Student: The target is a bacterial HNH endonuclease: MRTKNAKAISAAEGRYLAMVKRMPCAVCSKPATEAEPSEAHHIEQGLHFTAIPLCDDCHRGSFNGIHGQRRIWSVLKKTELSCLNETIRALQS

The starting antibody Fv, numbered sequentially along each chain, is: VH: QVQLVQSGAEVKKPGASVKVSCKASGYTDDYDFIHWVRQAPGQGLEWMGWIYPAQGKTNYAQKVQGRVTMTADTSTSTAYMDLRSLRSDDTAVYYCARMDIELIMDVWGQGTTVTVSS VL: DIVMTQTPLSLSVTPGQPASISCKSSQSLVDSDGNNPLYWYLQKPGQPPQLLIYEASNRASGVPDRFSGSGSGTDFTLKISRVEAEDVGIYYCMQSLEIPGTFGQGTKVEIK

Predicted structure:
Amino acid sequence: MRTKNAKAISAAEGRYLAMVKRMPCAVCSKPATEAEPSEAHHIEQGLHFTAIPLCDDCHRGSFNGIHGQRRIWSVLKKTELSCLNETIRALQS
Amino acid sequence: QVQLVQSGAEVKKPGASVKVSCKASGYTDDYDFIHWVRQAPGQGLEWMGWIYPAQGKTNYAQKVQGRVTMTADTSTSTAYMDLRSLRSDDTAVYYCARMDIELIMDVWGQGTTVTVSS
Amino acid sequence: DIVMTQTPLSLSVTPGQPASISCKSSQSLVDSDGNNPLYWYLQKPGQPPQLLIYEASNRASGVPDRFSGSGSGTDFTLKISRVEAEDVGIYYCMQSLEIPGTFGQGTKVEIK
């Protein structure tokens, strides 16, 4: 696949994604560490400012992940948009 | 090994309140829910609600909604269940249970007997 | 709420004989991965419940192999191949497909 089909990430977008990876999981509040940083989940692909911090389990876990059964999302009443709102709010303080 | 240790038995009059504590020991790094389940004499298990201590979020069974408050103190690893306006049919053993990341209630406290009588 | 119905509600068993307990749910418990979040607990006299079986058929740590779980969808069974004196108590099934989980009414197992 040719790399010219991928849009380059701006410096501002890159800084945002780096900050997201250091933030606690937006769903379960599990802290990010150097050994296990949060993953940047894009609500809309290609829109880097829609990324939210997720731990591996809330991102890709078969029971809890947004790409799985979303059990903990439902239990804690979290949506992609509510998580984005909380992420932006945390960055404004 | 996670253990849950609950506060001691209580005898209360109708209209009073009771607060049961549940202290976790053998802590792990995982984030867990704490459920409260009660059992009236000779009856089955009845779910009362849960708390997610990391966020302070709660969910209560409809039958006790308005009379129950579940709280947690993460600095002491202790969860609390406060049941108000007690009635004789609140007489039960009250259990706390840890629900792990896979949503399995695998560790239970020893139970706290609450007796409500005039 | 998902209703869990157990049968029988009481069972008297000669030591060394098998026992079987049925649990039926008001709706299918099959999750999107094809698993059944159905659990069996034993509550021995004067004790809190203890986990025996998770996800319909898996024995919890330390549970003797005389206990086995089976079933899928709405119909589940706990079998004890040879009942022993320490197996007396009340057996509960529970679902965790939906939170909060709900329990069956319990099955009291006694030695006759």
């Amino acid at each position: 696949m040719r790399t010219k089909n991928a849009k380059a990430i701006s410096a501002a977008e890159g800084r945002y994604l780096a900050m997201v990876k250091r933030m606690p999981c937006a769903v379960c509040s599990k802290p990010a560490t150097e050994a296990e940083p949060s993953e940047a989940h894009h609500i809309e692909q290609g829109l880097h400012f829609t990324a939210i911090p997720l731990c591996d389990d809330c991102h890709r876990g078969s029971f809890n992940g947004i790409h799985g059964q979303r059990r903990i999302w439902s239990v804690l009443k979290k949506t992609e948009l509510s998580c984005l709102n909380e992420t932006i709010r945390a960055l404004q303080s | 090994q996670v253990q849950l240790v609950q506060s001691g038995a209580e005898v209360k009059k109708p209209g009073a309140s009771v607060k049961v504590s549940c202290k976790a020991s053998g802590y792990t790094d995982d984030y867990d829910f704490i459920h409260w389940v009660r059992q009236a004499p000779g009856q089955g298990l009845e779910w009362m609600g849960w708390i997610y201590p990391a966020q302070g979020k709660t969910n209560y069974a409809q039958k006790v909604q308005g009379r129950v408050t579940m709280t947690a103190d993460t600095s002491t690893s202790t969860a609390y269940m406060d049941l108000r306006s007690l009635r004789s049919d609140d007489t039960a053993v009250y259990y706390c249970a840890r629900m792990d990341i896979e949503l399995i209630m695998d560790v239970w406290g020893q139970g706290t007997t609450v007796t409500v009588s005039s | 709420d998902i209703v869990m119905t157990q049968t029988p509600l009481s069972l008297s068993v000669t030591p060394g004989q098998p026992a079987s307990i049925s649990c039926k749910s008001s709706q299918s418990l099959v999750d999107s991965d094809g698993n059944n979040p159905l659990y069996w607990y034993l509550q021995k006299p004067g004790q809190p419940p203890q986990l025996l079986i998770y996800e319909a058929s898996n024995r919890a740590s330390g549970v003797p192999d005389r206990f086995s779980g089976s079933g899928s969808g709405t119909d589940f069974t706990l079998k004890i191949s040879r009942v022993e004196a320490e197996d007396v108590g009340i057996y509960y099934c529970m679902q965790s497909l939906e939170i909060p989980g709900t329990f069956g009414q319990g099955t009291k197992v006694e030695i006759k």

Tutor: Every structure and outcome here comes from a computed prediction, and none from a measurement.

Student: The first round is light D31S. The aspartate rests against target Q69, hydrogen bonds to it and forms a salt bridge with target R71. Does the substitution reduce predicted binding?

Tutor: No, predicted binding holds, and the starting design remains the parent. Serine makes no steady contact, light D33 loses its hydrogen bond to Q69, and heavy K57 eases off target L76. However, light N35 now bonds to Q69 and light E55 pairs with R71, so neighbours seem to compensate.

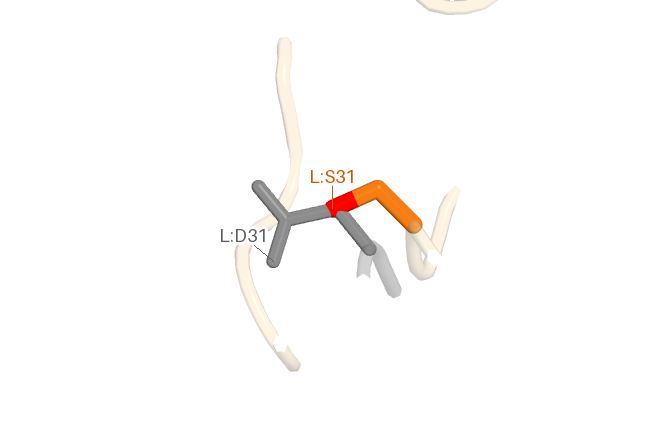
Light D31S, with the old binder laid onto the new pose, shows the old side chain in gray and the new in orange, while target residues, blue elsewhere, are too distant to draw. Here and below, any dashes link polar atoms that lie close in one sampled model; the discussion ignores those that don't recur across predictions.

Student: Heavy Q55, in CDR-H2, hydrogen bonds to target S29 and the backbone of target V27. Say we make Q55N. Gain, loss, or no real change in modelled binding?

Tutor: A large modelled loss. The complex has no reliable pose, so its contacts can't be read. Asparagine keeps the amide but is one carbon shorter, which suggests that reach matters here.

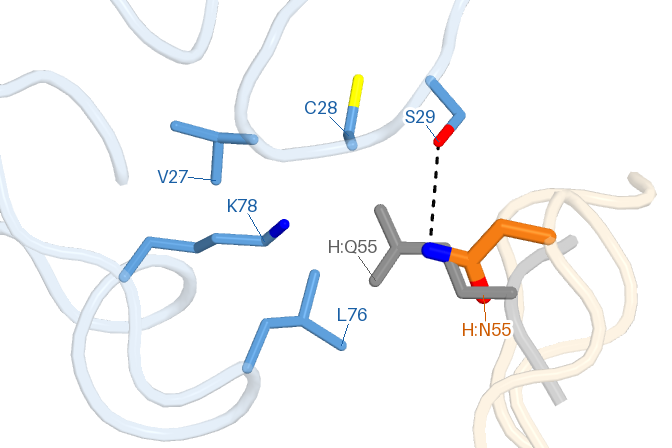
Heavy Q55N is shown with target V27, C28, S29, L76 and K78.

Student: Heavy E102, in CDR-H3, lies against target F63. What does E102K do to predicted affinity?

Tutor: Raises it, by this prediction, and the variant becomes the parent. Lysine trades the F63 contact for a salt bridge with target D57, while heavy K57 stops leaning on target L76. A positive charge probably suits the surroundings of that aspartate better than a negative one.

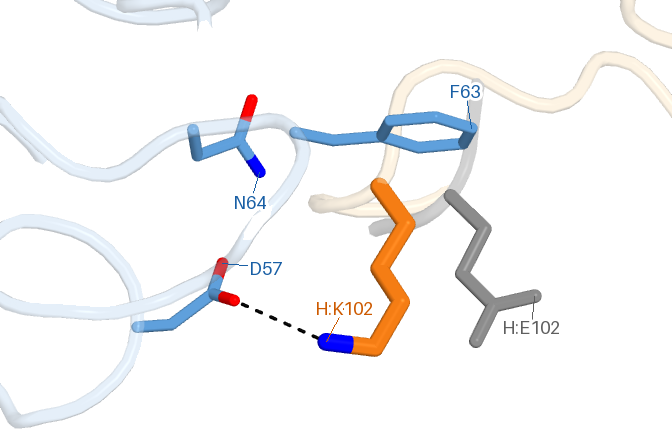
Heavy E102K appears beside target D57, F63 and N64.

Student: In this parent, heavy L103 sits against target R71 and V75. Up, down, or flat: how does L103E affect computed binding?

Tutor: Computed binding goes down. Glutamate forms a salt bridge with R71 and meets target F63, but loses V75. The ion pair probably doesn't repay the cost of losing a hydrophobic contact and partly removing a charge from water.

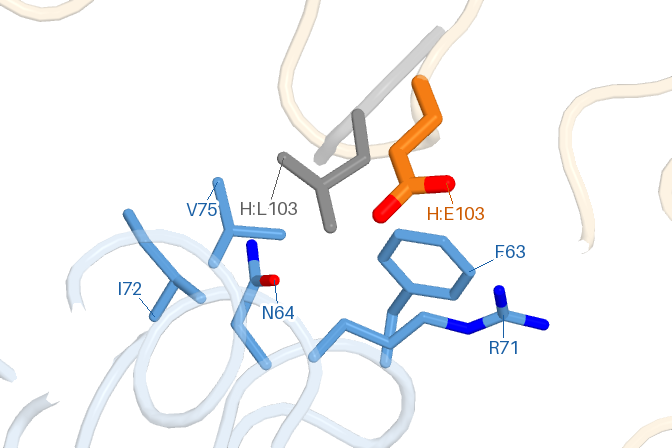
Heavy L103E is drawn among target F63, N64, R71, I72 and V75.

Student: Light S96, in CDR-L3, hydrogen bonds through its backbone to target R71. Does S96D reduce expected binding?

Tutor: Yes, it is expected to. Aspartate keeps no stable contact with the target, despite the nearby arginine. A backbone bond depends on how the loop sits, and the new side chain may disturb that.

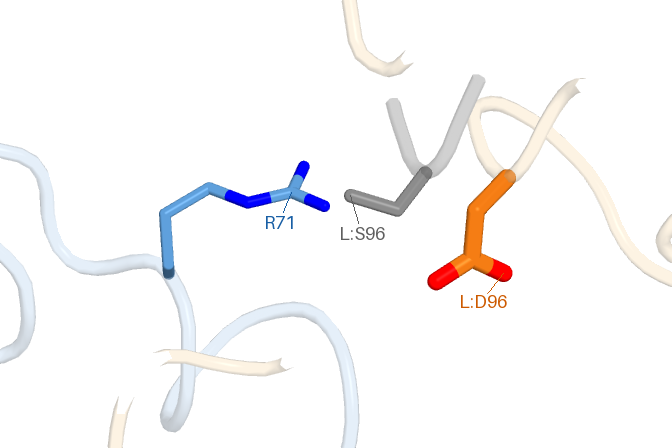
Light S96D is shown with target R71.

Student: Back to heavy Q55 and its bonds to target V27 and S29. With Q55Y, is the prediction a gain, a loss, or no real change?

Tutor: A loss. Tyrosine bonds to the backbones of target A26, V27 and S29 and lies across V27, C28, S29 and K78, while heavy K57 is no longer near K78's like charge. These contacts look favorable and don't explain the result.

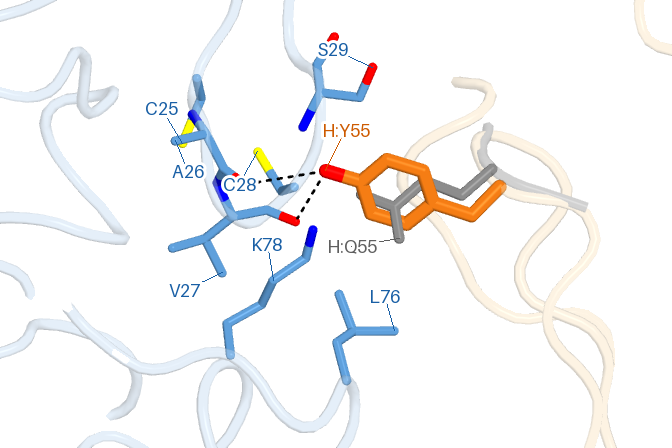
Heavy Q55Y appears with target C25 through S29, L76 and K78.

Student: Heavy K57 hydrogen bonds to the backbone of target L76, but sits near the positive target K78. What does K57Y do to modelled affinity?

Tutor: Reduces it sharply in the model. Tyrosine rests on L76 without the hydrogen bond. That bond seems to be worth more than relief from the neighbouring charge.

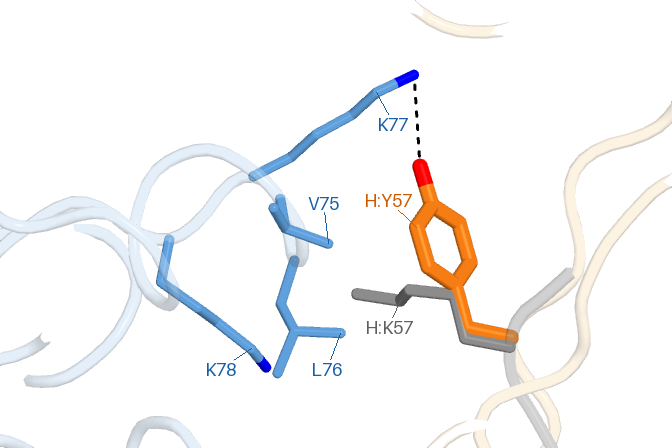
Heavy K57Y is drawn beside target V75, L76, K77 and K78.

Student: Heavy K57E reverses the charge of that same lysine, bonded to target L76 and close to K78. Is predicted binding up, down, or flat?

Tutor: Down, though the predicted drop is smaller than with tyrosine. Glutamate touches L76 but forms no salt bridge with K78. Both substitutions lose the backbone bond, which suggests that lysine serves as a well-placed hydrogen bond donor.

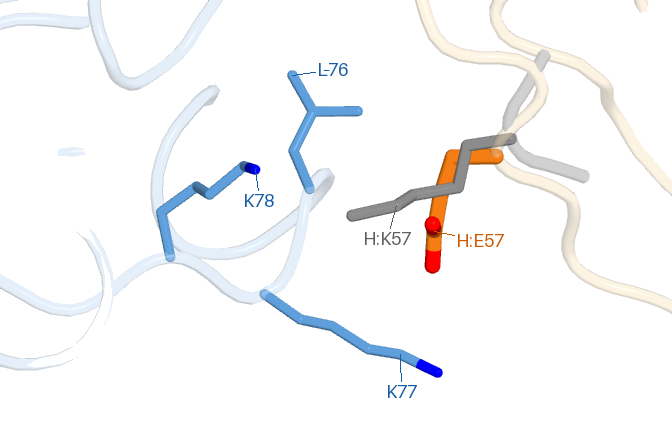
Heavy K57E is shown with target L76, K77 and K78.

Student: Light D33, in CDR-L1, leans on target Q69. Does D33T reduce computed binding?

Tutor: No, computed binding holds, and the parent stays. Threonine keeps the contact and adds a hydrogen bond to Q69. Such a bond may merely replace one with water, for little net benefit.

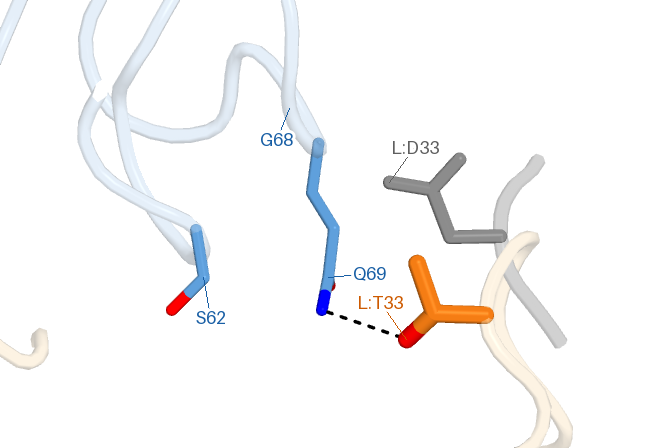
Light D33T appears near target S62, G68 and Q69.

Student: Say we put in heavy Q55A, removing the amide that bonds to target V27 and S29. Gain, loss, or no real change in expected binding?

Tutor: A large expected loss. Alanine only grazes S29, and heavy Y31 loses contact with target P31. Since asparagine and tyrosine also fall short, glutamine appears to combine the length, slim shape and polar tip this spot needs.

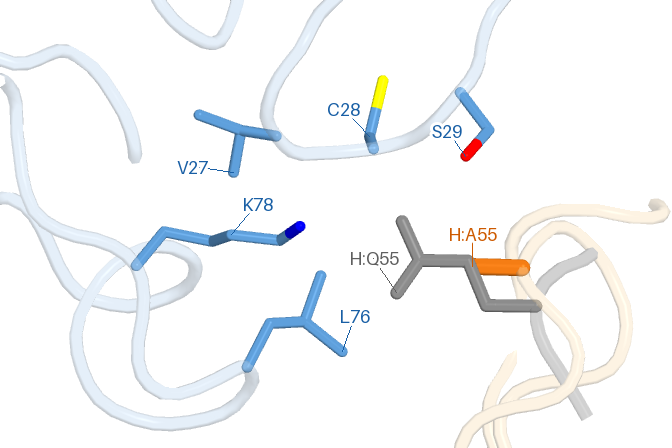
Heavy Q55A is drawn with target V27, C28, S29, L76 and K78.

Student: Light D33L replaces the aspartate lying against target Q69 with a hydrophobic side chain. What does that do to predicted affinity?

Tutor: Leaves the prediction about where it is, so the aspartate stays. Leucine also lies against Q69, although light S96 loses its backbone bond to target R71. The Q69 contact doesn't appear to need a charge.

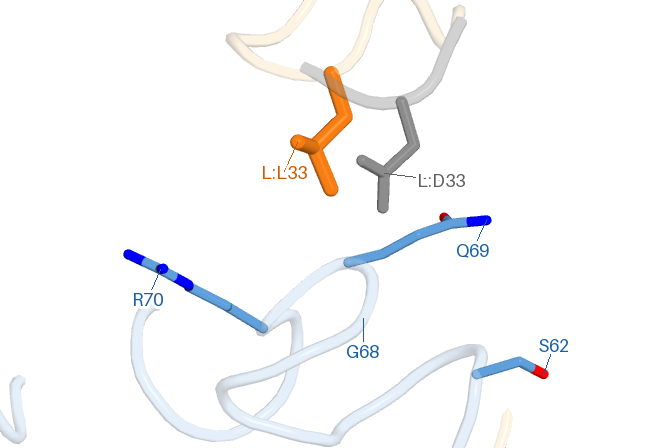
Light D33L is shown beside target S62, G68, Q69 and R70.

Student: Heavy I101, in CDR-H3, contacts target I72 and bonds through its own backbone to target N64. Up, down, or flat for modelled binding with I101M?

Tutor: Modelled binding goes up, and this is the new parent. Methionine keeps the same partners, so the contacts alone don't explain the gain. Its longer, unbranched side chain may settle against I72 more easily.

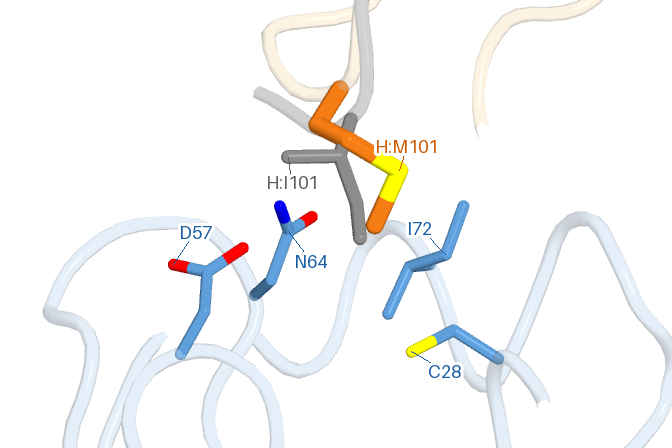
Heavy I101M appears among target C28, D57, N64 and I72.

Student: Heavy Y52, in CDR-H2, presses against target C28 and L76 and hydrogen bonds to the C28 backbone. Does Y52V reduce predicted binding?

Tutor: Yes, predicted binding falls steeply. Valine loses C28 and scarcely reaches L76. Heavy W50 now meets L76, heavy M101 meets C28, and heavy K57 is no longer close to target K78. Apparently none of this replaces a ring that both fills the space and positions a hydroxyl.

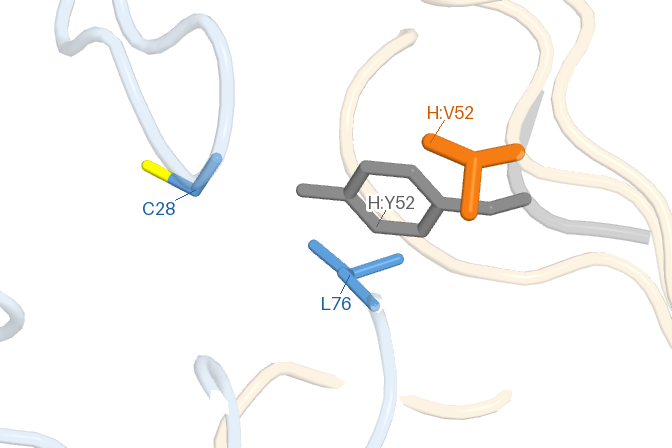
Heavy Y52V is drawn with target C28 and L76.

Student: Heavy Y31, in CDR-H1, lies along target S29, K30 and P31. Suppose we make Y31R. Is that a computed gain, loss, or no real change?

Tutor: A gain, and it is carried forward. Arginine rests against target C28 and K30, and heavy M101 also reaches C28. No salt bridge appears, and K30 is itself positive, so a closer fit around C28 is a likelier reason than charge pairing.

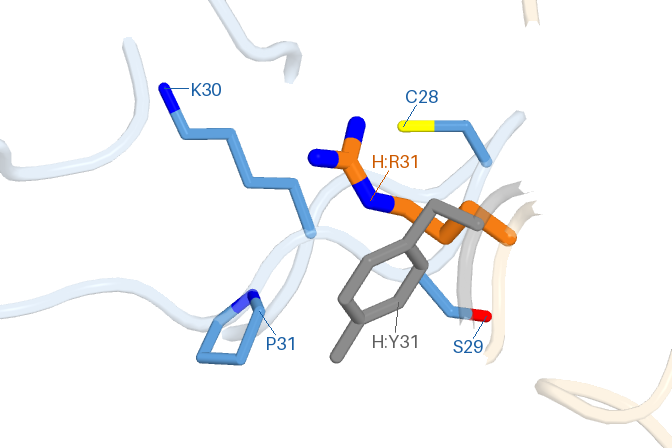
Heavy Y31R is shown alongside target C28, S29, K30 and P31.

Student: Heavy N59, in CDR-H2, only brushes target K77. What does N59D do to expected affinity?

Tutor: Expected affinity hardly moves, and the parent is kept. Aspartate also just brushes K77. The opposite charges are probably too loosely associated to matter.

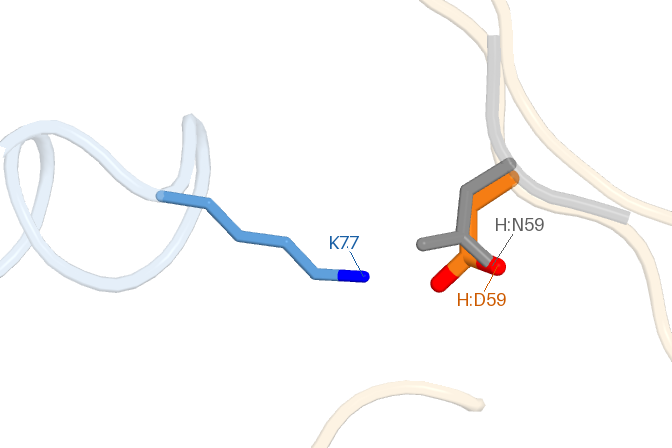
Heavy N59D appears with target K77.

Student: Heavy R31 now sits against target C28 and K30. Up, down, or flat: where does R31Q take predicted binding?

Tutor: Down in the prediction, so arginine stays. Glutamine touches the same residues, which leaves the cause unclear. Arginine's length or charge may supply something that both glutamine and tyrosine lack.

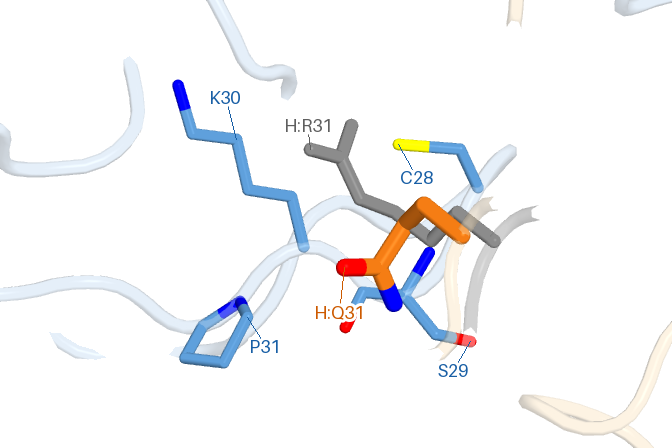
Heavy R31Q is drawn beside target C28, S29, K30 and P31.

Student: Light P37, in CDR-L1, makes only glancing contact with target R71. Does P37L reduce modelled binding?

Tutor: No, modelled binding holds, and proline is retained. Leucine hardly reaches R71 either. Light D31 gains contact and a hydrogen bond with target Q69, and the backbone of light L97 bonds to R71, but these shifts bring no clear benefit.

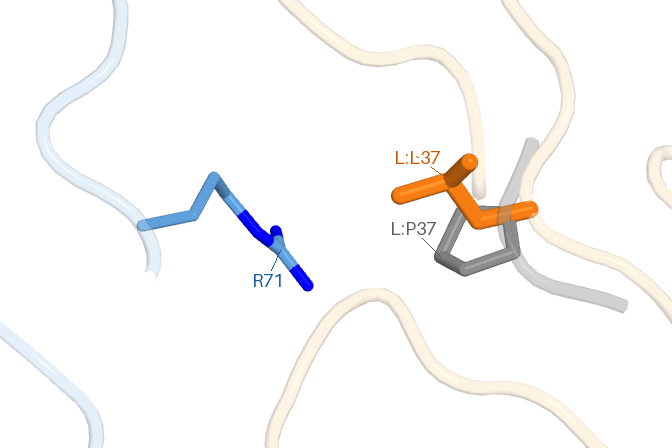
Light P37L is shown with target R71, with the old binder laid onto the new pose.

Student: Say we try light D33M, where the aspartate rests on target Q69. Gain, loss, or no real change in predicted binding?

Tutor: No real change is predicted, and the parent stands. Methionine rests on Q69 too. Aspartate, threonine, leucine and methionine all fare alike, suggesting a tolerant position.

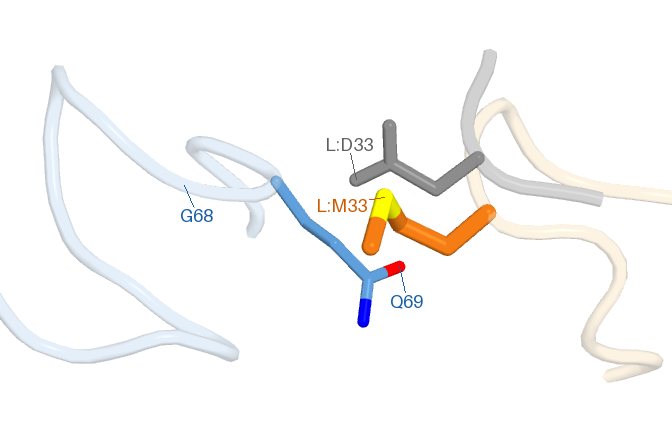
Light D33M appears near target G68 and Q69.

Student: Which design comes out best overall?

Tutor: The one carrying heavy E102K, I101M and Y31R. It is predicted to bind far better than the start, and its interface is modelled with confidence. Its sequence is: VH: QVQLVQSGAEVKKPGASVKVSCKASGYTDDRDFIHWVRQAPGQGLEWMGWIYPAQGKTNYAQKVQGRVTMTADTSTSTAYMDLRSLRSDDTAVYYCARMDMKLIMDVWGQGTTVTVSS VL: DIVMTQTPLSLSVTPGQPASISCKSSQSLVDSDGNNPLYWYLQKPGQPPQLLIYEASNRASGVPDRFSGSGSGTDFTLKISRVEAEDVGIYYCMQSLEIPGTFGQGTKVEIK

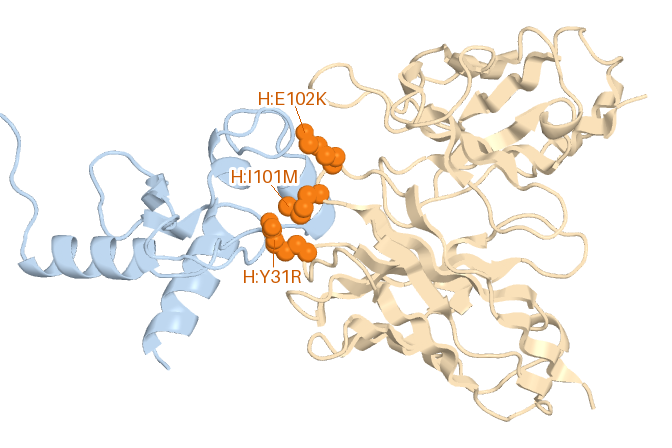
The whole final complex has the target in pale blue, the binder in pale orange and the side chains that differ from the start as orange spheres.

Student: So what does this target want from a binder?

Tutor: The predictions favor an interface carried by the heavy chain, with CDR-H2 hydrogen bonding to the target's backbone. That means tyrosine at heavy 52 for target C28, glutamine at heavy 55 for target V27 and neighbouring S29, and lysine at heavy 57 for target L76.

They also favor hydrophobic side chains over target F63, I72, V75 and L76: methionine at heavy 101 and leucine at heavy 103, alongside heavy F33, which no round varies. Arginine is preferred at heavy 31, beside target C28 and K30. Lysine beats glutamate at heavy 102, although its salt bridge to target D57 is not among the final design's contacts, so that explanation stays tentative.

Light D33 and N35 meet target Q69, but light 31, 33 and 37 tolerate the substitutions tried, as does heavy 59. The predictions argue against shrinking heavy 52 or 55, putting tyrosine at heavy 55 or 57, and adding an acid at heavy 57, heavy 103 or light 96 just because a positive target residue lies nearby.